# Design review: a minibinder for the ATP synthase epsilon chain

Target, the ATP synthase epsilon chain from Thermotogaceae: MIEVEILSPTSVCWKGKTSFVLVRTVVGAMGILPRRAPIVAQLAVDYVRCVTENGEKVFATYGGYMSCDGESKITIVASVVVPAEELDPHVFKDARERAEKLMEFEKKLYKNAKVEVDVKKGK

Starting binder, 67 residues: NKFYNIKILGNYPKDGKRQPMDIPVKSKKDVEEAIKKIDKLIEKSKDDPDALEGFEEHKAALLYLLN

Structure prediction before any mutation:
Amino acid sequence: MIEVEILSPTSVCWKGKTSFVLVRTVVGAMGILPRRAPIVAQLAVDYVRCVTENGEKVFATYGGYMSCDGESKITIVASVVVPAEELDPHVFKDARERAEKLMEFEKKLYKNAKVEVDVKKGK
Amino acid sequence: NKFYNIKILGNYPKDGKRQPMDIPVKSKKDVEEAIKKIDKLIEKSKDDPDALEGFEEHKAALLYLLN
């Protein structure tokens, strides 16, 4: 089992034991199994799905990070966390789409800026 | 919520040692194919409880994605 904590700046939003955790990161969707080697990932604005023995617990996160420690513990830290049952899915869909469009626009700007390679230390 | 470009990240027994494992799943068909491969690995791992546990956990995740 995986011990999961989902945190916001103001509270511990959820703690539970899970068999599988599904997240969408900025580089793609990931499902985490018990005893996964350590990983840190930046979360997209999307759902976090925690499979428990009593069913699925689903949370909307407005960005943040997931940390897996290699001892079957996952910590998720997000600016805003809303349980899916307390959320208007149409409002969150719009937030997800807006965040995705902004991320794609920022990638285009940074790609053009990185052509100058002034931040590349070379060492 | 959907089965698109997901990686399942777990430990996989190889050469007597567990290794990090990233398995891409792009469709329901990929999930079904992965379950078939895992079933073969479970069958071959009957004498290795640690490997068996890992493959059973992986299979349970694939079954969740299928539903």

The site centers on a target strand running from Ala29 to Leu33 and the following loop of Pro34, Arg35, Arg36 and Ala37. Target Phe20, Leu22, Val51 and Glu56 lie on other strands. The binder pairs its first strand with the target's, lays its second helix across Phe20 and Leu33, and meets the arginines with acidic side chains. All structures and effects on binding here are computed predictions, not measurements.

## I6N

With I6N in place, the binder is predicted to roughly match the starting design, which is kept. Asn6, in the first strand, touches target Ala29 as Ile6 does, suggesting that this contact does not require a hydrophobic side chain.

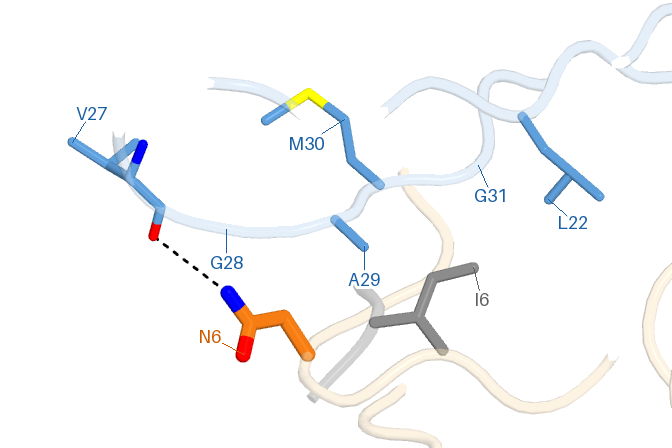
I6N near target Leu22 and Ala29, with the old side chain gray, the new one orange and target residues blue. In every panel, a dashed line is a polar contact in that particular model; a bond that most other predictions lack is treated as absent in the text.

## E57D, Y64I and L65W

Modelling these second-helix changes gives impaired binding. Originally, Glu57 lies against target Pro34, Tyr64 contacts Phe20 and Val51 while hydrogen-bonding to Glu56, and Leu65 touches Phe20. The variant cannot be placed reliably. Isoleucine lacks tyrosine's ring and hydroxyl, one possible cause among the three changes.

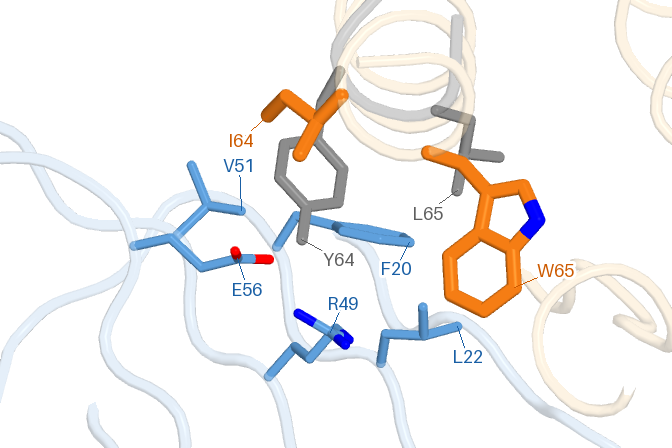
Y64I and L65W near target Phe20, Val51 and Glu56.

## N5S, L9Y and D22M

Between this variant and the starting design, the better predicted binder is the starting design. There, Asn5 grazes target Ala29, Leu9 nestles against Met30, Ile32 and Arg36, and Asp22 forms a salt bridge with Arg36. The variant's position is uncertain. Tyrosine may crowd leucine's spot, and methionine cannot form the salt bridge.

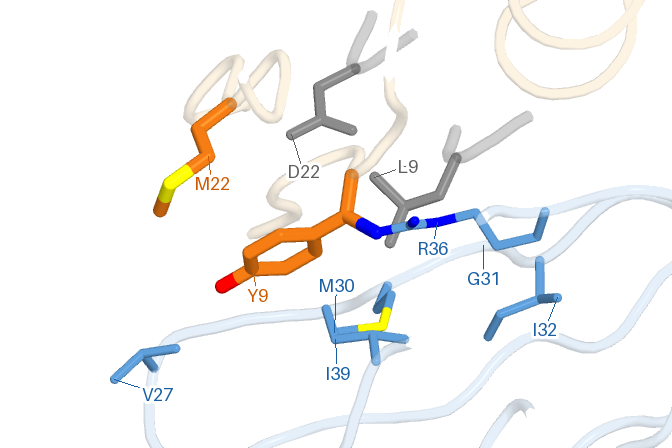
L9Y and D22M near target Met30, Ile32 and Arg36.

## D22N

The D22N variant is predicted to underperform the starting design, and it finds no dependable binding mode. Asparagine keeps the size of this second-strand aspartate but removes its charge. The salt bridge to target Arg36 therefore probably matters, which also fits the methionine result.

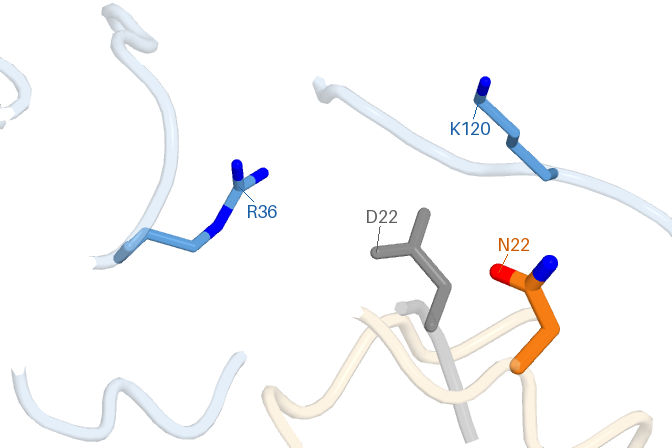
D22N with target Arg36 and Lys120.

## K7R, L9M, N11L and R18S

With these changes, the modelled binder appears weaker than the starting design, and its contacts are unresolved. Lys7 and Leu9 normally supply the backbone hydrogen bonds that pair the strands. Leu11 cannot offer Asn11's polar side chain to the target's Arg35 backbone. Ser18 removes a positive charge near Arg35, but any benefit is hidden.

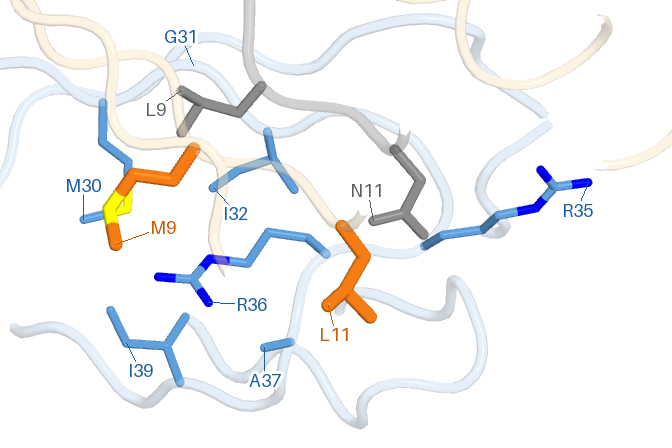
L9M and N11L near target Met30, Ile32, Arg35 and Arg36.

## I6V, E53S, E57Q and L65M

The prediction for this set is impaired binding, with no trustworthy placement. Serine cannot keep Glu53's salt bridge to target Arg35, and Gln57 removes another negative charge beside Pro34. That lost charge may outweigh the milder hydrophobic swaps at the target's Ala29 and Phe20, though nothing separates them.

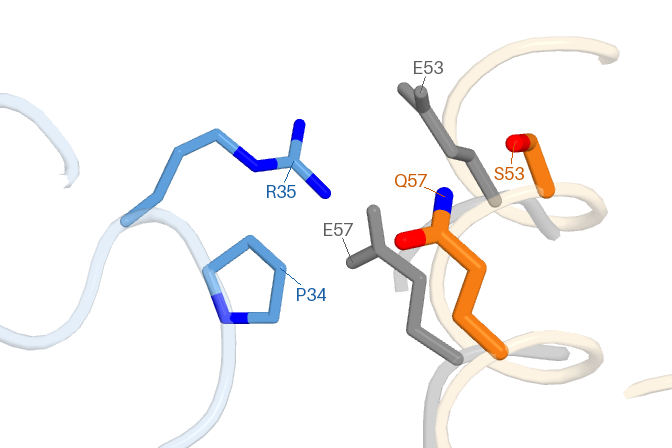
E57Q and E53S near target Pro34 and Arg35, with the variant laid onto the earlier design's pose.

## N1S, K7R, R18K and E57F

Of this variant and the starting design, the starting design is expected to bind better. Asn1 has no lasting target contact, and positions 7 and 18 stay positive. Phe57 replaces an acid with a bulky ring where the binder meets target Pro34. The arrangement is too uncertain to assign blame.

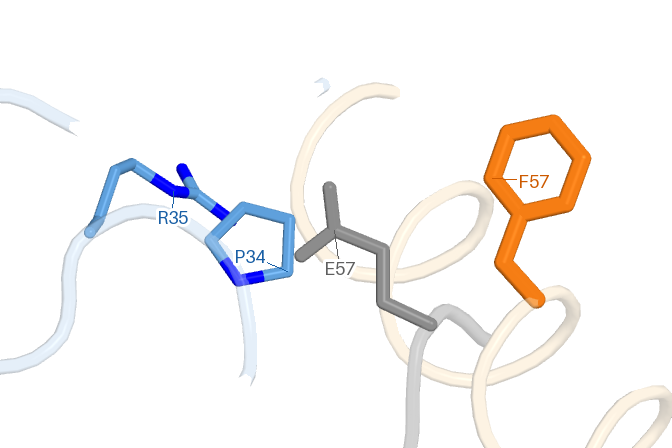
E57F near target Pro34 and Arg35, with the variant laid onto the earlier design's pose.

## K7R

Alone, K7R falls short of the starting design in predicted binding and leaves the pose in doubt. Lys7 bonds to target Ala29 and Gly31 through its backbone, which arginine could also do, so the contacts do not explain the loss. This change may have hurt both earlier variants that contain it.

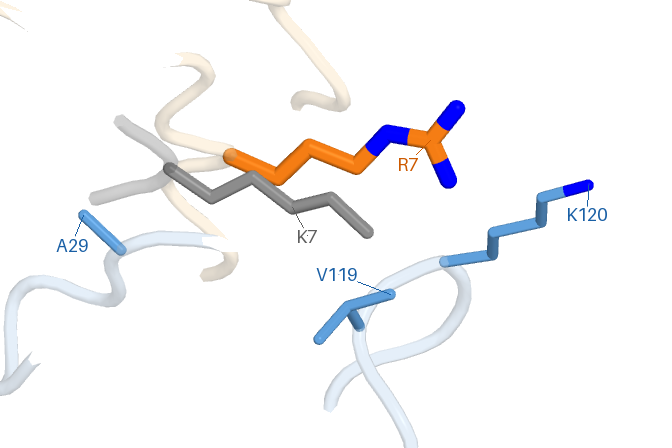
K7R near target Ala29, Val119 and Lys120.

## P24Y

With P24Y in place, the binder is predicted to outbind the starting design, and the change is carried forward. Neither residue holds a steady target contact. Proline lacks a backbone NH and often disrupts sheets, so tyrosine may help by regularizing the binder's second strand.

Elsewhere, Asn11 gains a hydrogen bond to the target's Pro34 backbone, Arg18 touches Arg35, and Pro20 touches Arg36. Asp50 loses its salt bridge with Arg35 and Leu65 its contact with Phe20, so both appear dispensable.

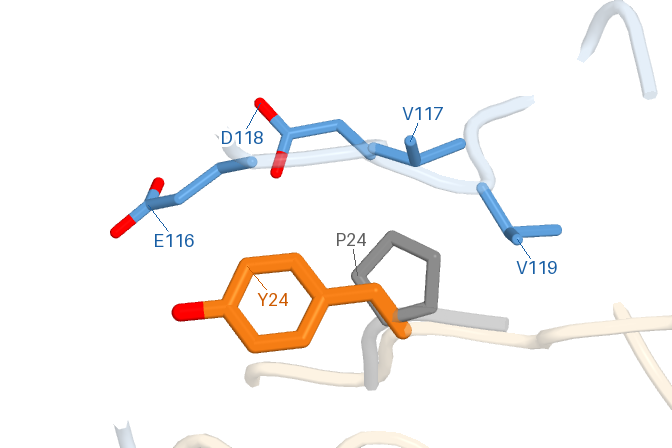
P24Y near target Glu116 to Val119, with the old binder laid onto the new pose.

## N11D, M21E, E33F and K37W

Modelling this set gives severely impaired binding and no credible pose. Only Asn11 has steady target contacts beforehand, including hydrogen bonds to the Pro34 and Arg35 backbone. Aspartate loses the amide that can donate such bonds. Alternatively, the aromatic residues introduced into the first helix may disturb the binder's fold.

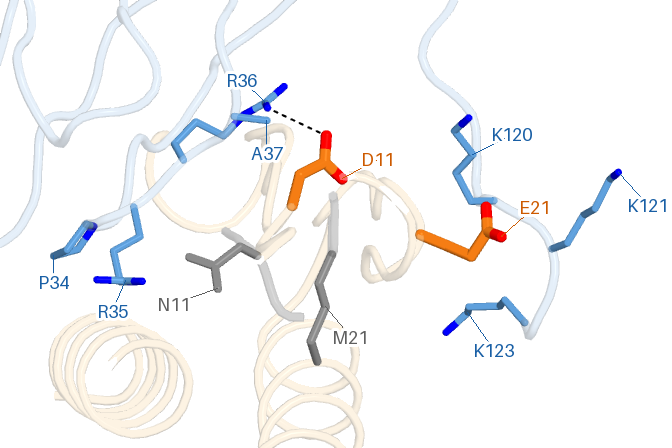
N11D and M21E with target Pro34 to Ala37, Lys120, Lys121 and Lys123.

## Y4L, M21R, Y24N and E57D

Between this variant and the best design so far, the predicted advantage stays with the latter. The shorter Asp57 still touches target Pro34 but loses the salt bridge Glu57 now makes with Arg35, although Asp50 regains one. Ile8 leaves target Phe20, and Asn11 loses part of its hold on the loop. Positions 4, 21 and 24 make no steady contact, but giving up Tyr24 may contribute.

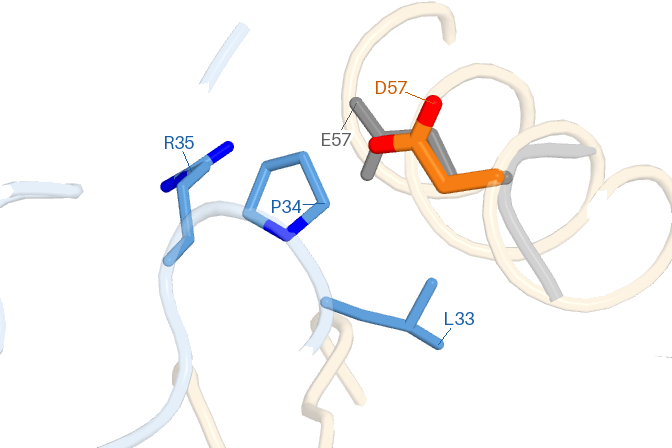
E57D near target Leu33, Pro34 and Arg35.

## Y4P, K7I and N11P

This variant outperforms the best design so far in predicted binding, and all three changes are kept. Ile7 retains the backbone bonds to target Ala29 and Gly31 and adds contact with Met30. Its branched, hydrophobic side chain plausibly suits a strand better than lysine or arginine does.

Pro11 trades asparagine's hydrogen bonds for contact with target Leu33 while still touching Arg35. Its neighbors Gly10 and Tyr12 gain backbone bonds to Arg36 and Arg35, respectively, suggesting a better-fitting loop. Pro4 only brushes target Arg24, and Ile6 loses contact with Leu22 and Met30. The gain cannot be divided among the changes.

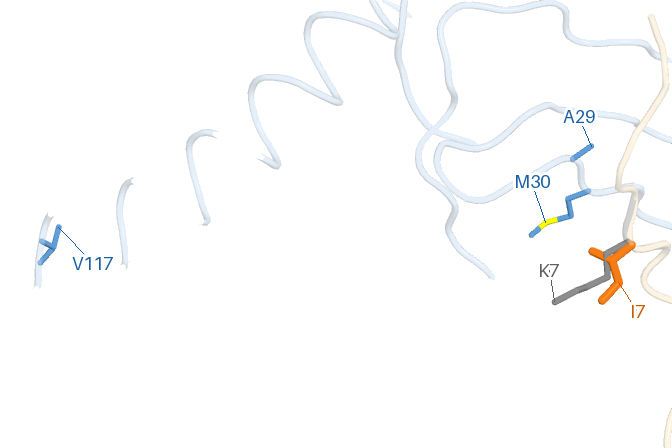
K7I near target Ala29, Met30 and Val117.

## I8L, Y64R and L65F

With these changes, the binder is predicted to fall far behind the best design so far, with no reliable placement. Ile8 normally contacts target Phe20 and Leu33, Tyr64 covers Phe20 and Val51, and Leu65 skims Phe20 and Leu22. Altering all three, especially by introducing charged arginine, probably spoils this hydrophobic fit.

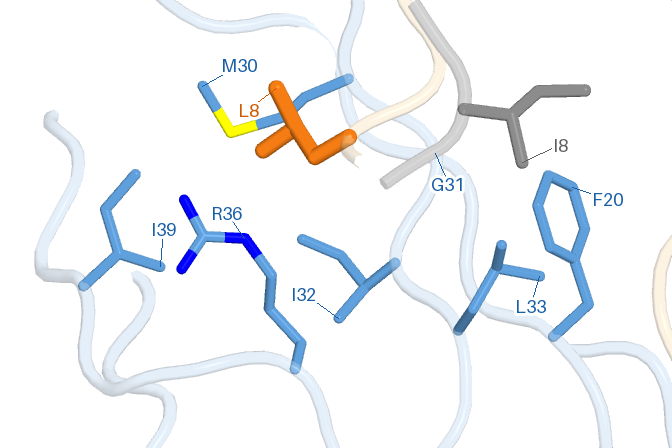
I8L near target Phe20, Ile32 and Leu33.

## L9M, E53P, H58L and A61W

The computed result is greatly impaired binding, with the new contacts unresolved. Met9 alters the side chain against target Met30 and Arg36, and Leu58 replaces the ring against Leu33. Pro53 removes a salt bridge to Arg35 and may distort the helix. Trp61 may be too large for alanine's place against Phe20.

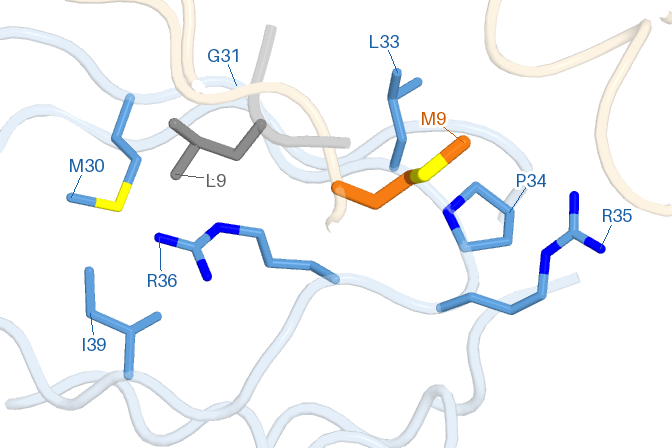
L9M near target Met30, Leu33 and Arg36.

## Y12D, M21L, E33K and E56K

Of this variant and the best design so far, the better predicted binder is the variant, so all four changes are kept. Asp12 preserves the backbone bond to target Arg35 and the contact with Ala37, but loses tyrosine's contact with Arg36. Its charge may suit the arginine-rich loop, though no new salt bridge appears. Binder positions 21, 33 and 56 have no steady target contact before or after, and Ile6 regains target Leu22. The contacts do not single out a cause.

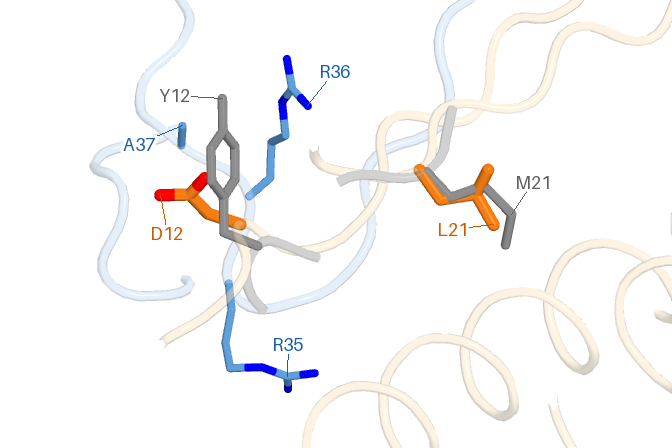
Y12D and M21L near target Arg35, Arg36 and Ala37.

## I6F, I7L and P11K

This variant's predicted binding trails the best design so far by a wide margin, and its placement is doubtful. Phenylalanine adds bulk where Ile6 meets target Leu22 and Ala29, and leucine favors strands less than Ile7 does. Lys11 replaces the proline against Leu33 and Arg35 with a charge the arginine could repel. Any of these could be responsible.

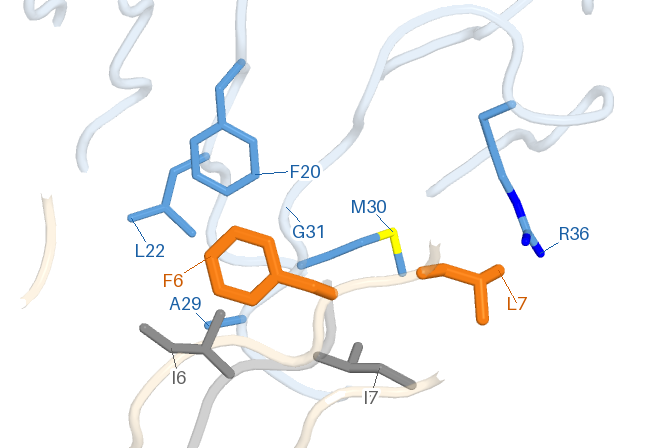
I6F and I7L near target Leu22, Ala29 and Met30, with the variant laid onto the earlier design's pose.

## Y64H

With Y64H in place, the binder is predicted to be far weaker than the best design so far. His64 still touches target Val51 and hydrogen-bonds to Glu56, but loses Phe20. Tyrosine's larger ring against Phe20 therefore seems important, consistent with the isoleucine and arginine variants.

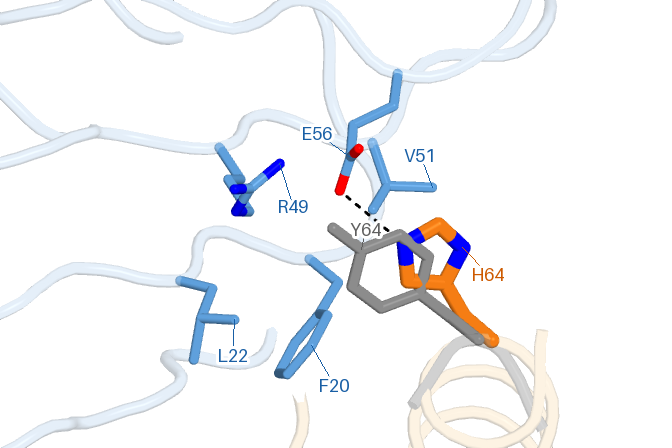
Y64H near target Phe20, Val51 and Glu56.

## The final design

The best design overall carries Y4P, K7I, N11P, Y12D, M21L, P24Y, E33K and E56K. It is predicted to bind far better than the starting design, and its interface is modelled with confidence.

Final sequence: NKFPNIIILGPDPKDGKRQPLDIYVKSKKDVEKAIKKIDKLIEKSKDDPDALEGFKEHKAALLYLLN

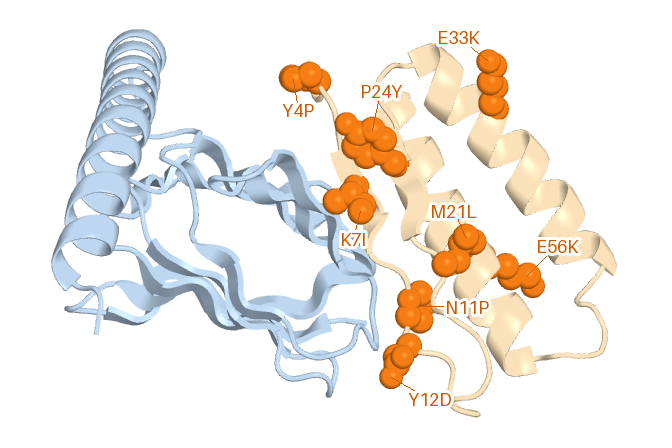
The final complex, with the target pale blue, the binder pale orange and side chains that differ from the start as orange spheres.

## What this target wants

The predictions favor a binder strand paired with target Ala29, Gly31 and Leu33 through positions 7 and 9. Aliphatic side chains suit it, with Ile7 and Leu9 against Met30 and Ile8 against Phe20 and Leu33. Behind it, tyrosine is preferred to proline at position 24. Pro11 and Asp12 fit the target loop, although each arrived with other changes.

The favored design meets target Arg36 with Asp22, and Arg35 with Glu53 and Glu57. Its helix sets His58 against Leu33, small Ala61 against Phe20, and Tyr64 across Phe20, Val51 and Glu56.

The clearest predicted penalties, each from a single change, come from neutralizing Asp22, replacing Tyr64 with histidine and putting arginine at position 7. Combined changes also argue, less firmly, against added bulk at positions 6, 9 and 61 and against removing or shortening the glutamates facing Arg35.